# Reading an antibody interface on a four-helix bundle

The target is a four-helix bundle protein from the Bacillaceae, and the binder is an antibody Fv with a heavy and a light chain.

Target sequence: MQNKRLYLPDYHNLIVYQKAMDLVDLIKLLKVKLPSKEEQRLWKLVTSIPVRIAYGNSQFYENQKDYSLKMALNSARKVNELLLSISNERAIDQRIFQDLTGITIEICKILSRMINRETK

Starting design: VH: EVQLVESGGGLVQPGGSLRLSCATSGFTFSDYSMSWVRQPPGKALEWLGFIRAKSYGDTTEYSASVKGRFSISRDNSQSILYLQMNTLRAEDSATYYCARGMYFFNVLDYWGQGTSVTVSS VL: DIVMTQSPSSLAVSAGEKVTMSCKSSQSLFHSKYEKNLLAWYQQKPGQSPKLLIYWASRRYSGVPDRFTGSGSGTDFTLTINGVQAEDLAVYYCKQYYSLSTFGGGTKLELK

Modelled complex:
Amino acid sequence: MQNKRLYLPDYHNLIVYQKAMDLVDLIKLLKVKLPSKEEQRLWKLVTSIPVRIAYGNSQFYENQKDYSLKMALNSARKVNELLLSISNERAIDQRIFQDLTGITIEICKILSRMINRETK
Amino acid sequence: EVQLVESGGGLVQPGGSLRLSCATSGFTFSDYSMSWVRQPPGKALEWLGFIRAKSYGDTTEYSASVKGRFSISRDNSQSILYLQMNTLRAEDSATYYCARGMYFFNVLDYWGQGTSVTVSS
Amino acid sequence: DIVMTQSPSSLAVSAGEKVTMSCKSSQSLFHSKYEKNLLAWYQQKPGQSPKLLIYWASRRYSGVPDRFTGSGSGTDFTLTINGVQAEDLAVYYCKQYYSLSTFGGGTKLELK
Repeated sequence: MQNKRLYLPDYHNLIVYQKAMDLVDLIKLLKVKLPSKEEQRLWKLVTSIPVRIAYGNSQFYENQKDYSLKMALNSARKVNELLLSISNERAIDQRIFQDLTGITIEICKILSRMINRETK
Repeated sequence: EVQLVESGGGLVQPGGSLRLSCATSGFTFSDYSMSWVRQPPGKALEWLGFIRAKSYGDTTEYSASVKGRFSISRDNSQSILYLQMNTLRAEDSATYYCARGMYFFNVLDYWGQGTSVTVSS
Repeated sequence: DIVMTQSPSSLAVSAGEKVTMSCKSSQSLFHSKYEKNLLAWYQQKPGQSPKLLIYWASRRYSGVPDRFTGSGSGTDFTLTINGVQAEDLAVYYCKQYYSLSTFGGGTKLELK
């Protein structure tokens, strides 16, 4: 149903975008040597999250918003998988790693809540 | 809607004990560090300590001012943060806030409304 | 122990004025691996809980108006309010989170 409205607090929408932008900023500080292809994939996934959130938040209809937010959620989940893989193979500063994975998990949880929010 | 609600404040005699609770909702409690902060009437904020997320073993750190007298714990199944205060002194009289840590450590993005503790004879 | 010193302790301004307040730490708050200054600013309006304004010394928290600007690095930090409004009457606290956490003593902002 394209015309269902999503009832999201403005504060929650802004916070998930801010967290996504913080993830982009912090991922630049992941100073681990990666194969070029894996580095490009990580960067593409991370940067797509705030773009998809901003685009989804601008949509009038629920299904258009949900599609874009689901793409952001999928990207965030893949970022978490990559971060875990990197941490298993490489030494990473634990404070940076904890913030990266914590931000990523929070983004996933917020996006899931936004997608599944009841609008009746 | 992230919510933090402190309770358990009140009047207590010097040398006594008091346990504060912070009921939380709207987020996955066990994934976050949580802090206690106090503010004596008309005075500055004072950070008291935090408890780390479950993934880090719920370990705690304290400010020097309360270390050894105060204990922070959490019930991750009920999403409740606790502050056990022992050997209370008049200078412990304050409003006590719980706060959620953004960025794992100590950027405190959500705060409760506070609960008042008065230590007097 | 990292000591946080805020100045002035209070100031009074007219609405629309630019306000600058200082926060100084006894040690550098710049984390070399994070490449961030681990300093936050909080606002506490009368009778209310504190609210986060700024983290990483200069990053505005979601929903904070653009008139609030954090700046500085290392040991010297500044909160600027460009065009003070009535709702900005509060005490402003800086807090380091480089090693545990320490609040500054606060700066009270009053309207004249």

The site is mostly helical and spans two stretches of the target. One runs from Leu14 to Lys31 and includes Ile15, Gln18, Asp22, Asp25 and Leu26. The other runs from Asp93 to Arg113 and includes Asp99, Ile103, Glu106 and Lys109.

Antibody residues are labelled heavy or light and numbered sequentially along each chain; residues with neither label belong to the target. Each mutant is built from the running best and compared with it. All structures and binding outcomes here are computed, and none has been tested by experiment.

## 1. Light position 61

Problem: What's the binding verdict on light tyrosine 61 to aspartate?

Solution: Unfavorable: weaker predicted binding. In CDR-L2, light Tyr61 rests against the target's Ile15. The mutant cannot be placed reliably on the target, so its new contacts are unknown. A short, charged side chain is probably a poor substitute for a ring that covers a hydrocarbon surface. The starting design remains the running best.

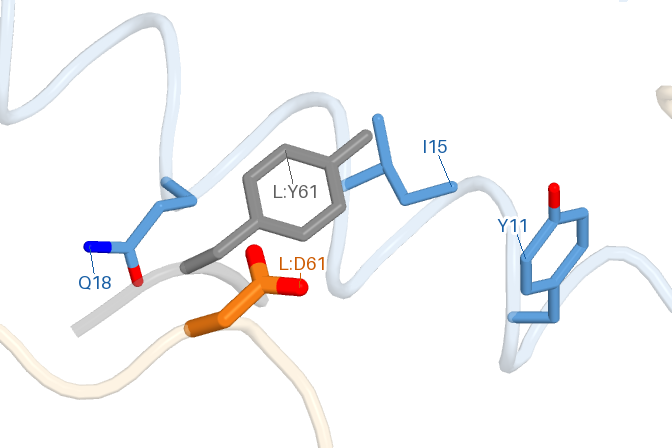
Light tyrosine 61 to aspartate near Tyr11, Ile15 and Gln18, with the old side chain gray, the new one orange and target residues blue. Dashes in these pictures mark polar contacts in a single prediction; a bond that most other predictions lack is treated as absent in the text.

## 2. Light position 55

Problem: What's the verdict on light tyrosine 55 to phenylalanine?

Solution: Unfavorable, with much weaker predicted binding. This framework tyrosine lies against Gln18 and Asp22 and hydrogen-bonds to both. Phenylalanine keeps the ring but lacks the hydroxyl, and no dependable binding arrangement emerges. The likely lesson is that these polar target residues need a hydrogen-bonding partner as well as a surface to lean on. The tyrosine stays.

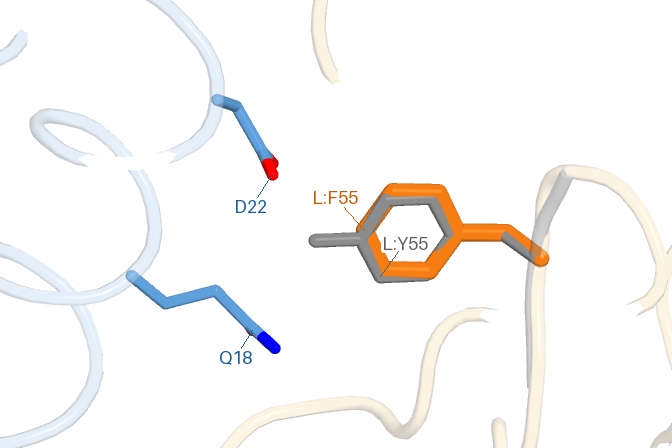
Light tyrosine 55 to phenylalanine beside Gln18 and Asp22, with the mutant overlaid on the earlier design's pose.

## 3. Heavy position 26, light positions 33 and 97

Problem: I need a binder at least as good as the running best. Does combining heavy glycine 26 to arginine, light lysine 33 to leucine and light tyrosine 97 to arginine clear that bar?

Solution: No, it is predicted to fall short. Heavy Gly26 and light Tyr97 have no stable target contacts, while light Lys33 in CDR-L1 forms a salt bridge with Asp93 and touches Ile96. Leucine cannot make that charge pair. However, the mutant's placement is uncertain and either arginine could also disturb its loop, so the cause is unresolved. None of the changes is kept.

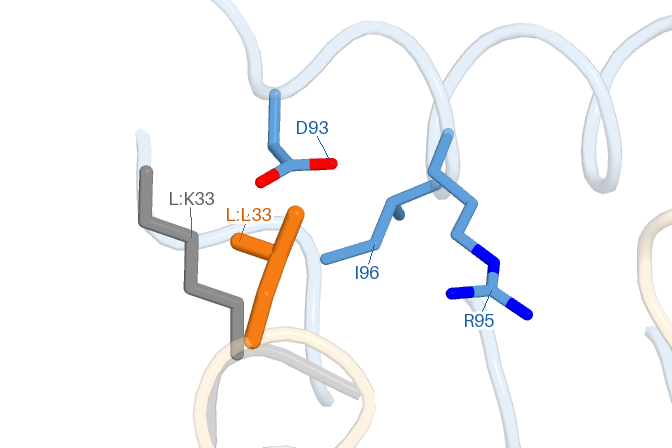
Light lysine 33 to leucine near Asp93, Arg95 and Ile96, with the mutant overlaid on the earlier design's pose.

## 4. Light position 31

Problem: Is binding better after light histidine 31 to tyrosine, or not?

Solution: Better, yes, according to the prediction. Neither residue holds a lasting contact with the target from this CDR-L1 position, so direct contacts do not explain the gain. The larger ring might help support the loop, but that is conjecture. This mutant becomes the running best.

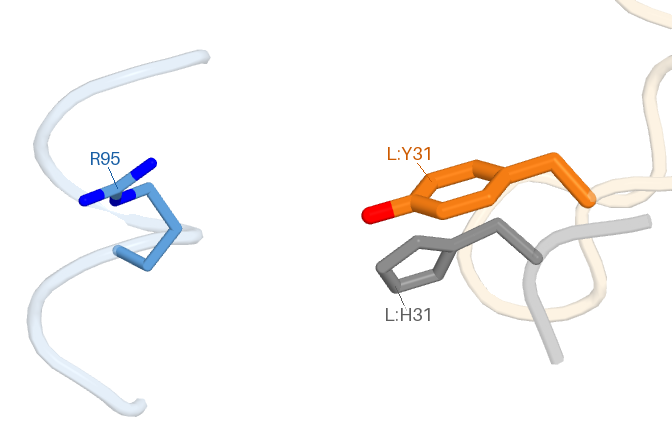
Light histidine 31 to tyrosine, shown with the target's Arg95.

## 5. Heavy position 106

Problem: What's the binding verdict on heavy asparagine 106 to glutamine?

Solution: Unfavorable: much weaker predicted binding. This CDR-H3 position has no consistent target contact before or after the change. Elsewhere, heavy Tyr110 loses a hydrogen bond to Tyr11, which seems little to account for such a drop. The longer side chain may upset the shape of the loop. Asparagine is retained.

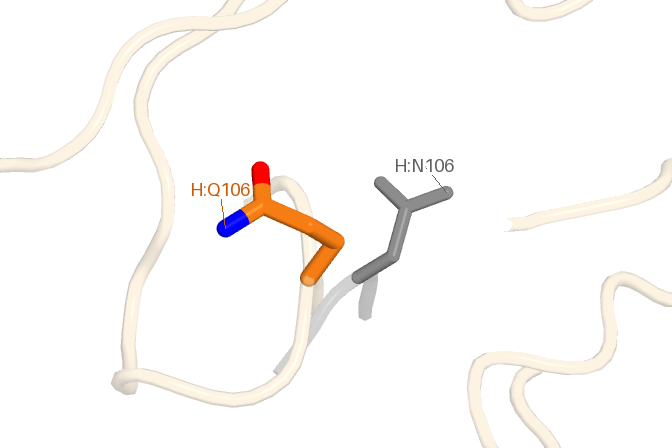
Heavy asparagine 106 to glutamine, with no target residue near enough to draw.

## 6. Heavy positions 32 and 104, light position 55

Problem: What's the verdict on heavy tyrosine 32 to arginine, heavy phenylalanine 104 to tyrosine and light tyrosine 55 to glutamate together?

Solution: Unfavorable, with far weaker binding expected. In the running best, heavy Tyr32 in CDR-H1 hydrogen-bonds to Glu106, heavy Phe104 in CDR-H3 nestles against Leu26, Asp99 and Ile103, and light Tyr55 bonds to Asp22. The mutant has no trustworthy docked structure. Glutamate could repel Asp22, and an added hydroxyl could sit badly among hydrophobic residues, but the three effects cannot be separated. All three changes are dropped.

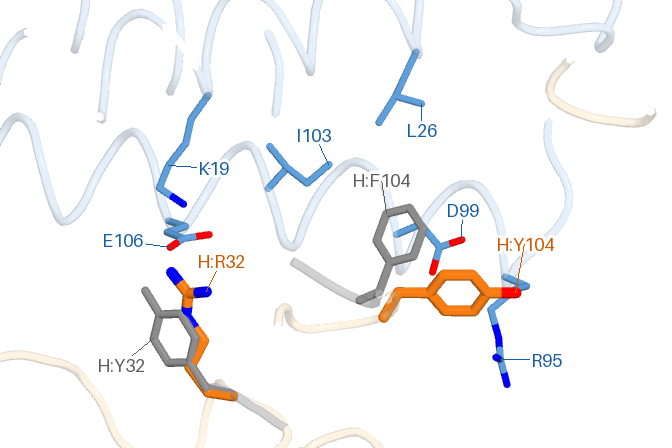
Heavy phenylalanine 104 to tyrosine and heavy tyrosine 32 to arginine, overlaid on the earlier pose near Leu26, Asp99, Ile103 and Glu106.

## 7. Heavy position 28

Problem: Does heavy threonine 28 to aspartate give a binder at least as good as the running best?

Solution: Yes, and it is predicted to surpass it. The CDR-H1 threonine only grazes Lys109 and Arg113. Aspartate forms a salt bridge with Lys109, joining the one from heavy Asp31, and a second negative charge plausibly suits this basic patch. The gain comes despite losing light Ser62's contact with Leu14 and heavy Tyr110's bond to Tyr11, so that bond alone is unlikely to explain mutant 5. The change is carried forward.

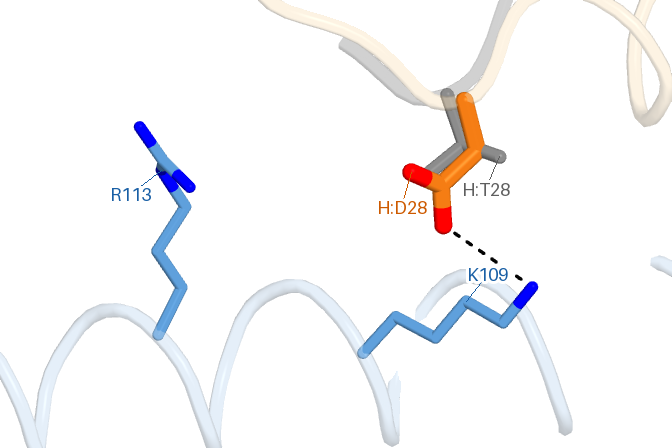
Heavy threonine 28 to aspartate beside Lys109 and Arg113.

## 8. Heavy positions 31 and 109, light position 34

Problem: Is binding better after heavy aspartate 31 to glutamate, heavy aspartate 109 to glycine and light tyrosine 34 to glycine, or not?

Solution: Not. It is predicted to be far worse. Beforehand, heavy Asp31 pairs with Lys109, heavy Asp109 brushes Lys19, and light Tyr34 covers Leu26 while hydrogen-bonding to Asp99. Afterwards, the binder's position is uncertain. Glutamate preserves the charge, whereas the glycines remove whole side chains and may loosen their loops. Losing the tyrosine is a reasonable suspect, though it is not tested alone. The running best stands.

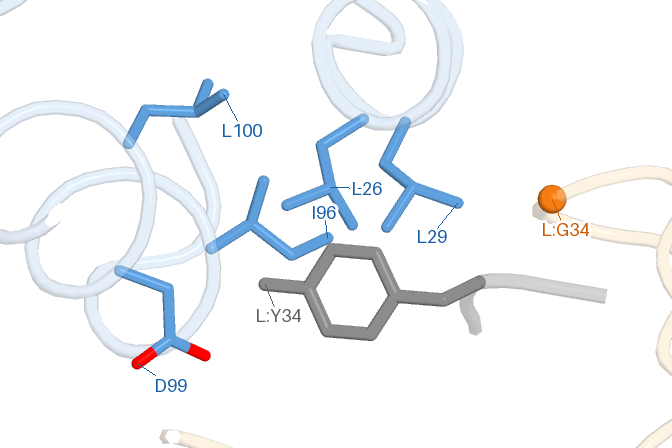
Light tyrosine 34 to glycine near Leu26, Leu29, Ile96, Asp99 and Leu100.

## 9. Light position 61

Problem: What's the binding verdict on light tyrosine 61 to glycine?

Solution: Unfavorable: far weaker predicted binding. Glycine has no side chain to lay against Ile15, and the complex again cannot be modelled with confidence. Since aspartate and glycine both score as losses here, unwanted charge cannot be the whole story. The missing ring is the likelier common cause, and light Tyr61 is kept.

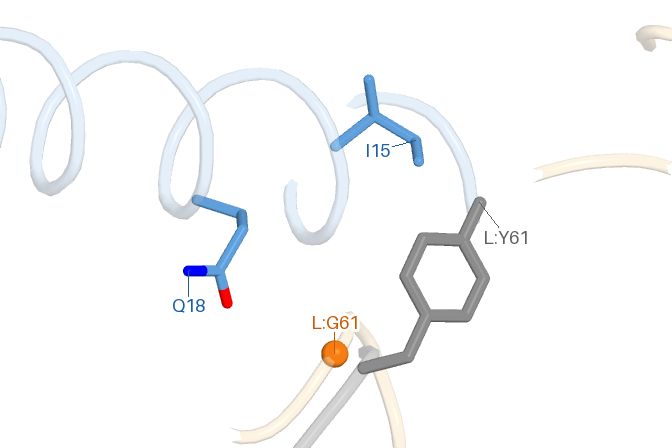
Light tyrosine 61 to glycine beside Ile15 and Gln18.

## 10. Heavy positions 103 and 104, light position 55

Problem: What's the verdict on heavy tyrosine 103 to phenylalanine, heavy phenylalanine 104 to tyrosine and light tyrosine 55 to serine together?

Solution: Unfavorable, with a large predicted loss of binding. Heavy Tyr103 in CDR-H3 touches Lys19, Asp22 and Ile103 and, like light Tyr55, hydrogen-bonds to Asp22. Phenylalanine lacks the hydroxyl and serine is probably too short, so both bonds are at risk. The ring facing Leu26 and Ile103 also becomes more polar. With three changes and no reliable structure, no single one can be blamed, and none is adopted.

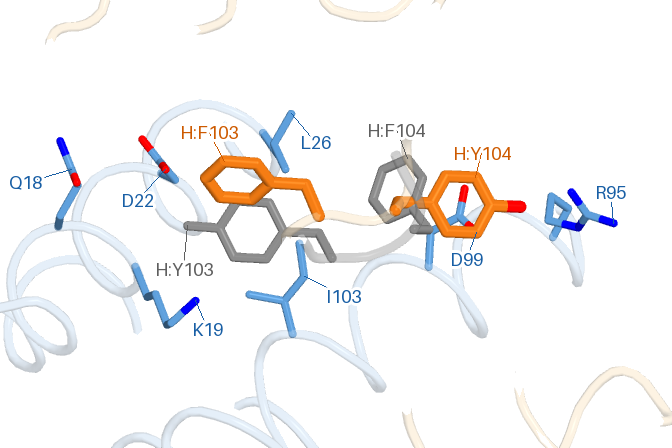
Heavy phenylalanine 104 to tyrosine and heavy tyrosine 103 to phenylalanine, overlaid on the earlier pose near Lys19, Asp22, Leu26 and Ile103.

## 11. Light positions 33, 35 and 62

Problem: Does combining light lysine 33 to arginine, light glutamate 35 to arginine and light serine 62 to alanine at least equal the running best?

Solution: Yes, and the prediction puts it ahead. Light position 33 trades a contact with Ile96 for a backbone-to-backbone hydrogen bond with Lys31. Light Arg35 keeps the glutamate's contact with Leu29 and also reaches Lys31. Light Ala62 gives up serine's bond to the Asn13 backbone but keeps its own backbone bond to Gln18, and tucks against Leu14, Ile15 and Gln18.

Nearby, light Tyr34 gains packing against Leu30 and Asp99, and light Lys36 against Leu26. A snugger light-chain fit may explain the result, though the credit belongs to the set. All three changes enter the running best.

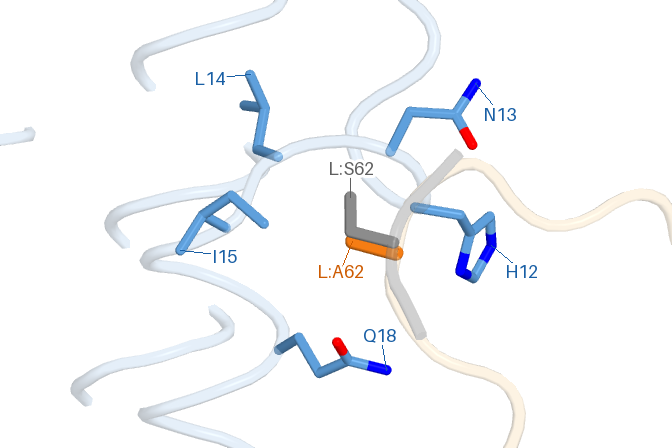
Light serine 62 to alanine among His12, Asn13, Leu14, Ile15 and Gln18.

## 12. Heavy position 31

Problem: Is binding better after heavy aspartate 31 to serine, or not?

Solution: Not. It is worse in the prediction. The aspartate forms a salt bridge with Lys109, which neutral serine hardly reaches. Together with mutant 7, this suggests that Lys109 is better served by two acidic partners than by one. Heavy Asp31 stays.

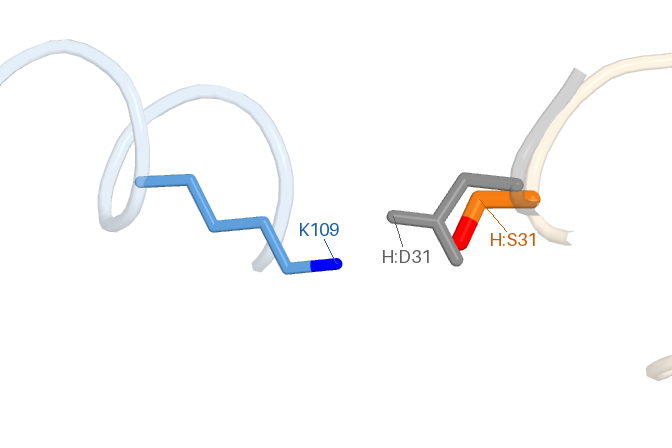
Heavy aspartate 31 to serine beside Lys109.

## 13. Heavy position 56, light positions 34 and 61

Problem: What's the binding verdict on heavy tyrosine 56 to threonine, light tyrosine 34 to leucine and light tyrosine 61 to threonine together?

Solution: Unfavorable: much weaker predicted binding. Heavy position 56 in CDR-H2 keeps its contact with Arg95 but loses Gln98 and a hydrogen bond to Asp99. Light position 34 also loses its bond to Asp99, and leaves Leu26 and Leu30 for Leu29. Light Thr61 lets go of Ile15 and just skims Gln18.

The binder shifts, breaking both salt bridges to Lys109 and the hydrogen bond to Glu106. New contacts from heavy Tyr103 and Phe104 apparently cannot compensate. The three tyrosines may jointly hold the binder in place, and all are retained.

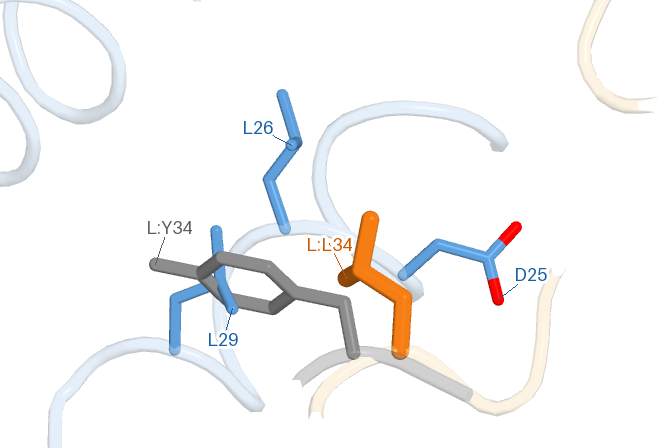
Light tyrosine 34 to leucine near Asp25, Leu26 and Leu29, with the old binder overlaid on the new pose.

## 14. Heavy position 102

Problem: What's the verdict on heavy methionine 102 to arginine?

Solution: Unfavorable, with far weaker modelled binding. The CDR-H3 methionine has only a glancing contact with Lys19. Arginine gains a hydrogen bond to Gln18 and a salt bridge with Asp22, but brings positive charge close to Lys19, which already has heavy Arg100 nearby. Heavy Phe104 and light Lys36 lose contact with Leu26, and light Arg35 with Lys31. Repulsion and disturbed packing probably outweigh the new bonds, and methionine remains.

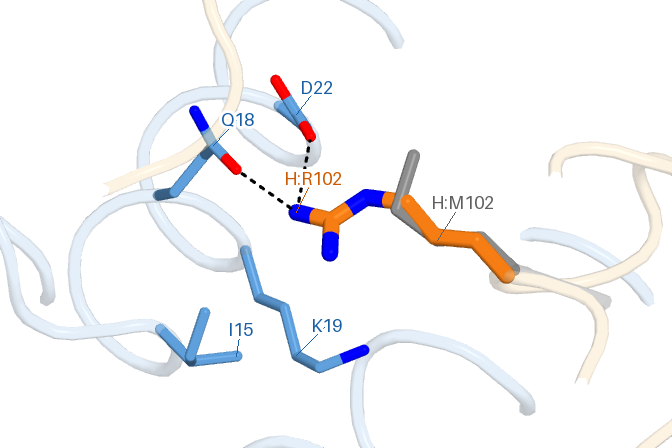
Heavy methionine 102 to arginine among Ile15, Gln18, Lys19 and Asp22.

## 15. Light position 33

Problem: I need a binder at least as good as the running best. Does light arginine 33 to lysine clear that bar?

Solution: Yes, it is predicted to roughly match it. The hydrogen bond to Lys31 uses backbone atoms and survives the swap. Light Arg35 loses contact with Lys31, and light Lys36 with Leu26, at little apparent cost. This reversal suggests that mutant 11 owes its gain mainly to one or both of its other changes. With no clear advantage for lysine, the running best keeps arginine.

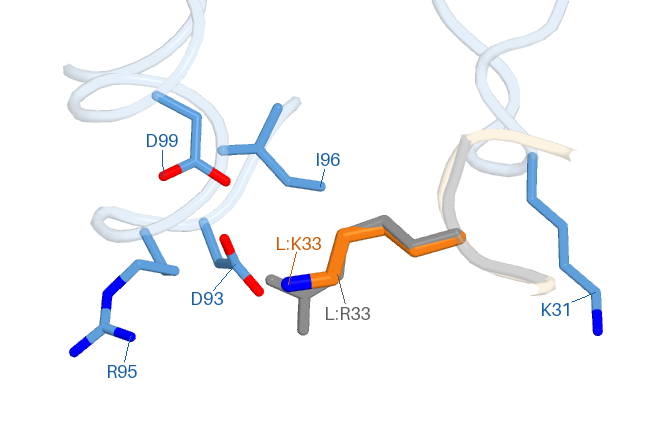
Light arginine 33 to lysine near Lys31, Asp93, Arg95, Ile96 and Asp99.

## The overall best design

Mutant 11 is the overall best, with a confidently modelled interface and far better predicted binding than the start. It carries heavy threonine 28 to aspartate, light histidine 31 to tyrosine, light lysine 33 to arginine, light glutamate 35 to arginine and light serine 62 to alanine.

Final design: VH: EVQLVESGGGLVQPGGSLRLSCATSGFDFSDYSMSWVRQPPGKALEWLGFIRAKSYGDTTEYSASVKGRFSISRDNSQSILYLQMNTLRAEDSATYYCARGMYFFNVLDYWGQGTSVTVSS VL: DIVMTQSPSSLAVSAGEKVTMSCKSSQSLFYSRYRKNLLAWYQQKPGQSPKLLIYWASRRYAGVPDRFTGSGSGTDFTLTINGVQAEDLAVYYCKQYYSLSTFGGGTKLELK

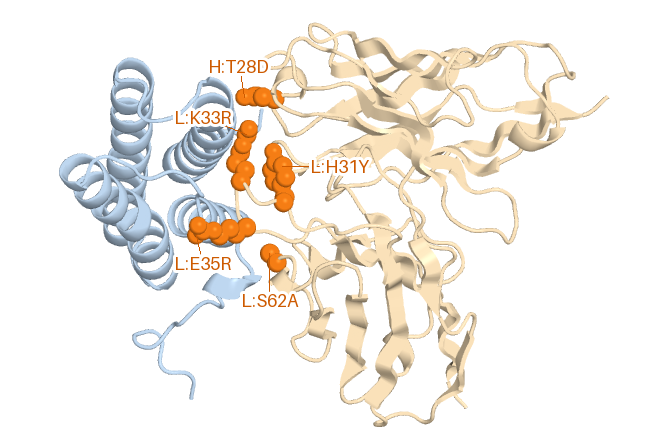
The final complex, with the target pale blue, the binder pale orange and the side chains that differ from the start as orange spheres.

## What this target wants

The predictions favor acidic side chains at heavy 28 and 31 facing Lys109, a tyrosine at light 55 bonding to Gln18 and Asp22, and a large ring at light 61 covering Ile15. They also favor tyrosine at light 31 and asparagine at heavy 106, for reasons the contacts leave open.

Other aromatic residues are supported only by combined changes: heavy Tyr103 at Asp22, heavy Phe104 against Leu26 and Ile103, heavy Tyr32 at Glu106, and heavy Tyr56 and light Tyr34 at Asp99. Light Arg35 and Ala62 are favored as a pair, and light 33 accepts arginine or lysine. Light Lys36 and Arg59 supply positive charge to the acidic Asp22 and Asp25 patch, though neither is varied.

The predictions argue against shrinking the interface tyrosines, removing the hydroxyl at light 55, taking negative charge away from Lys109, or adding positive charge beside Lys19.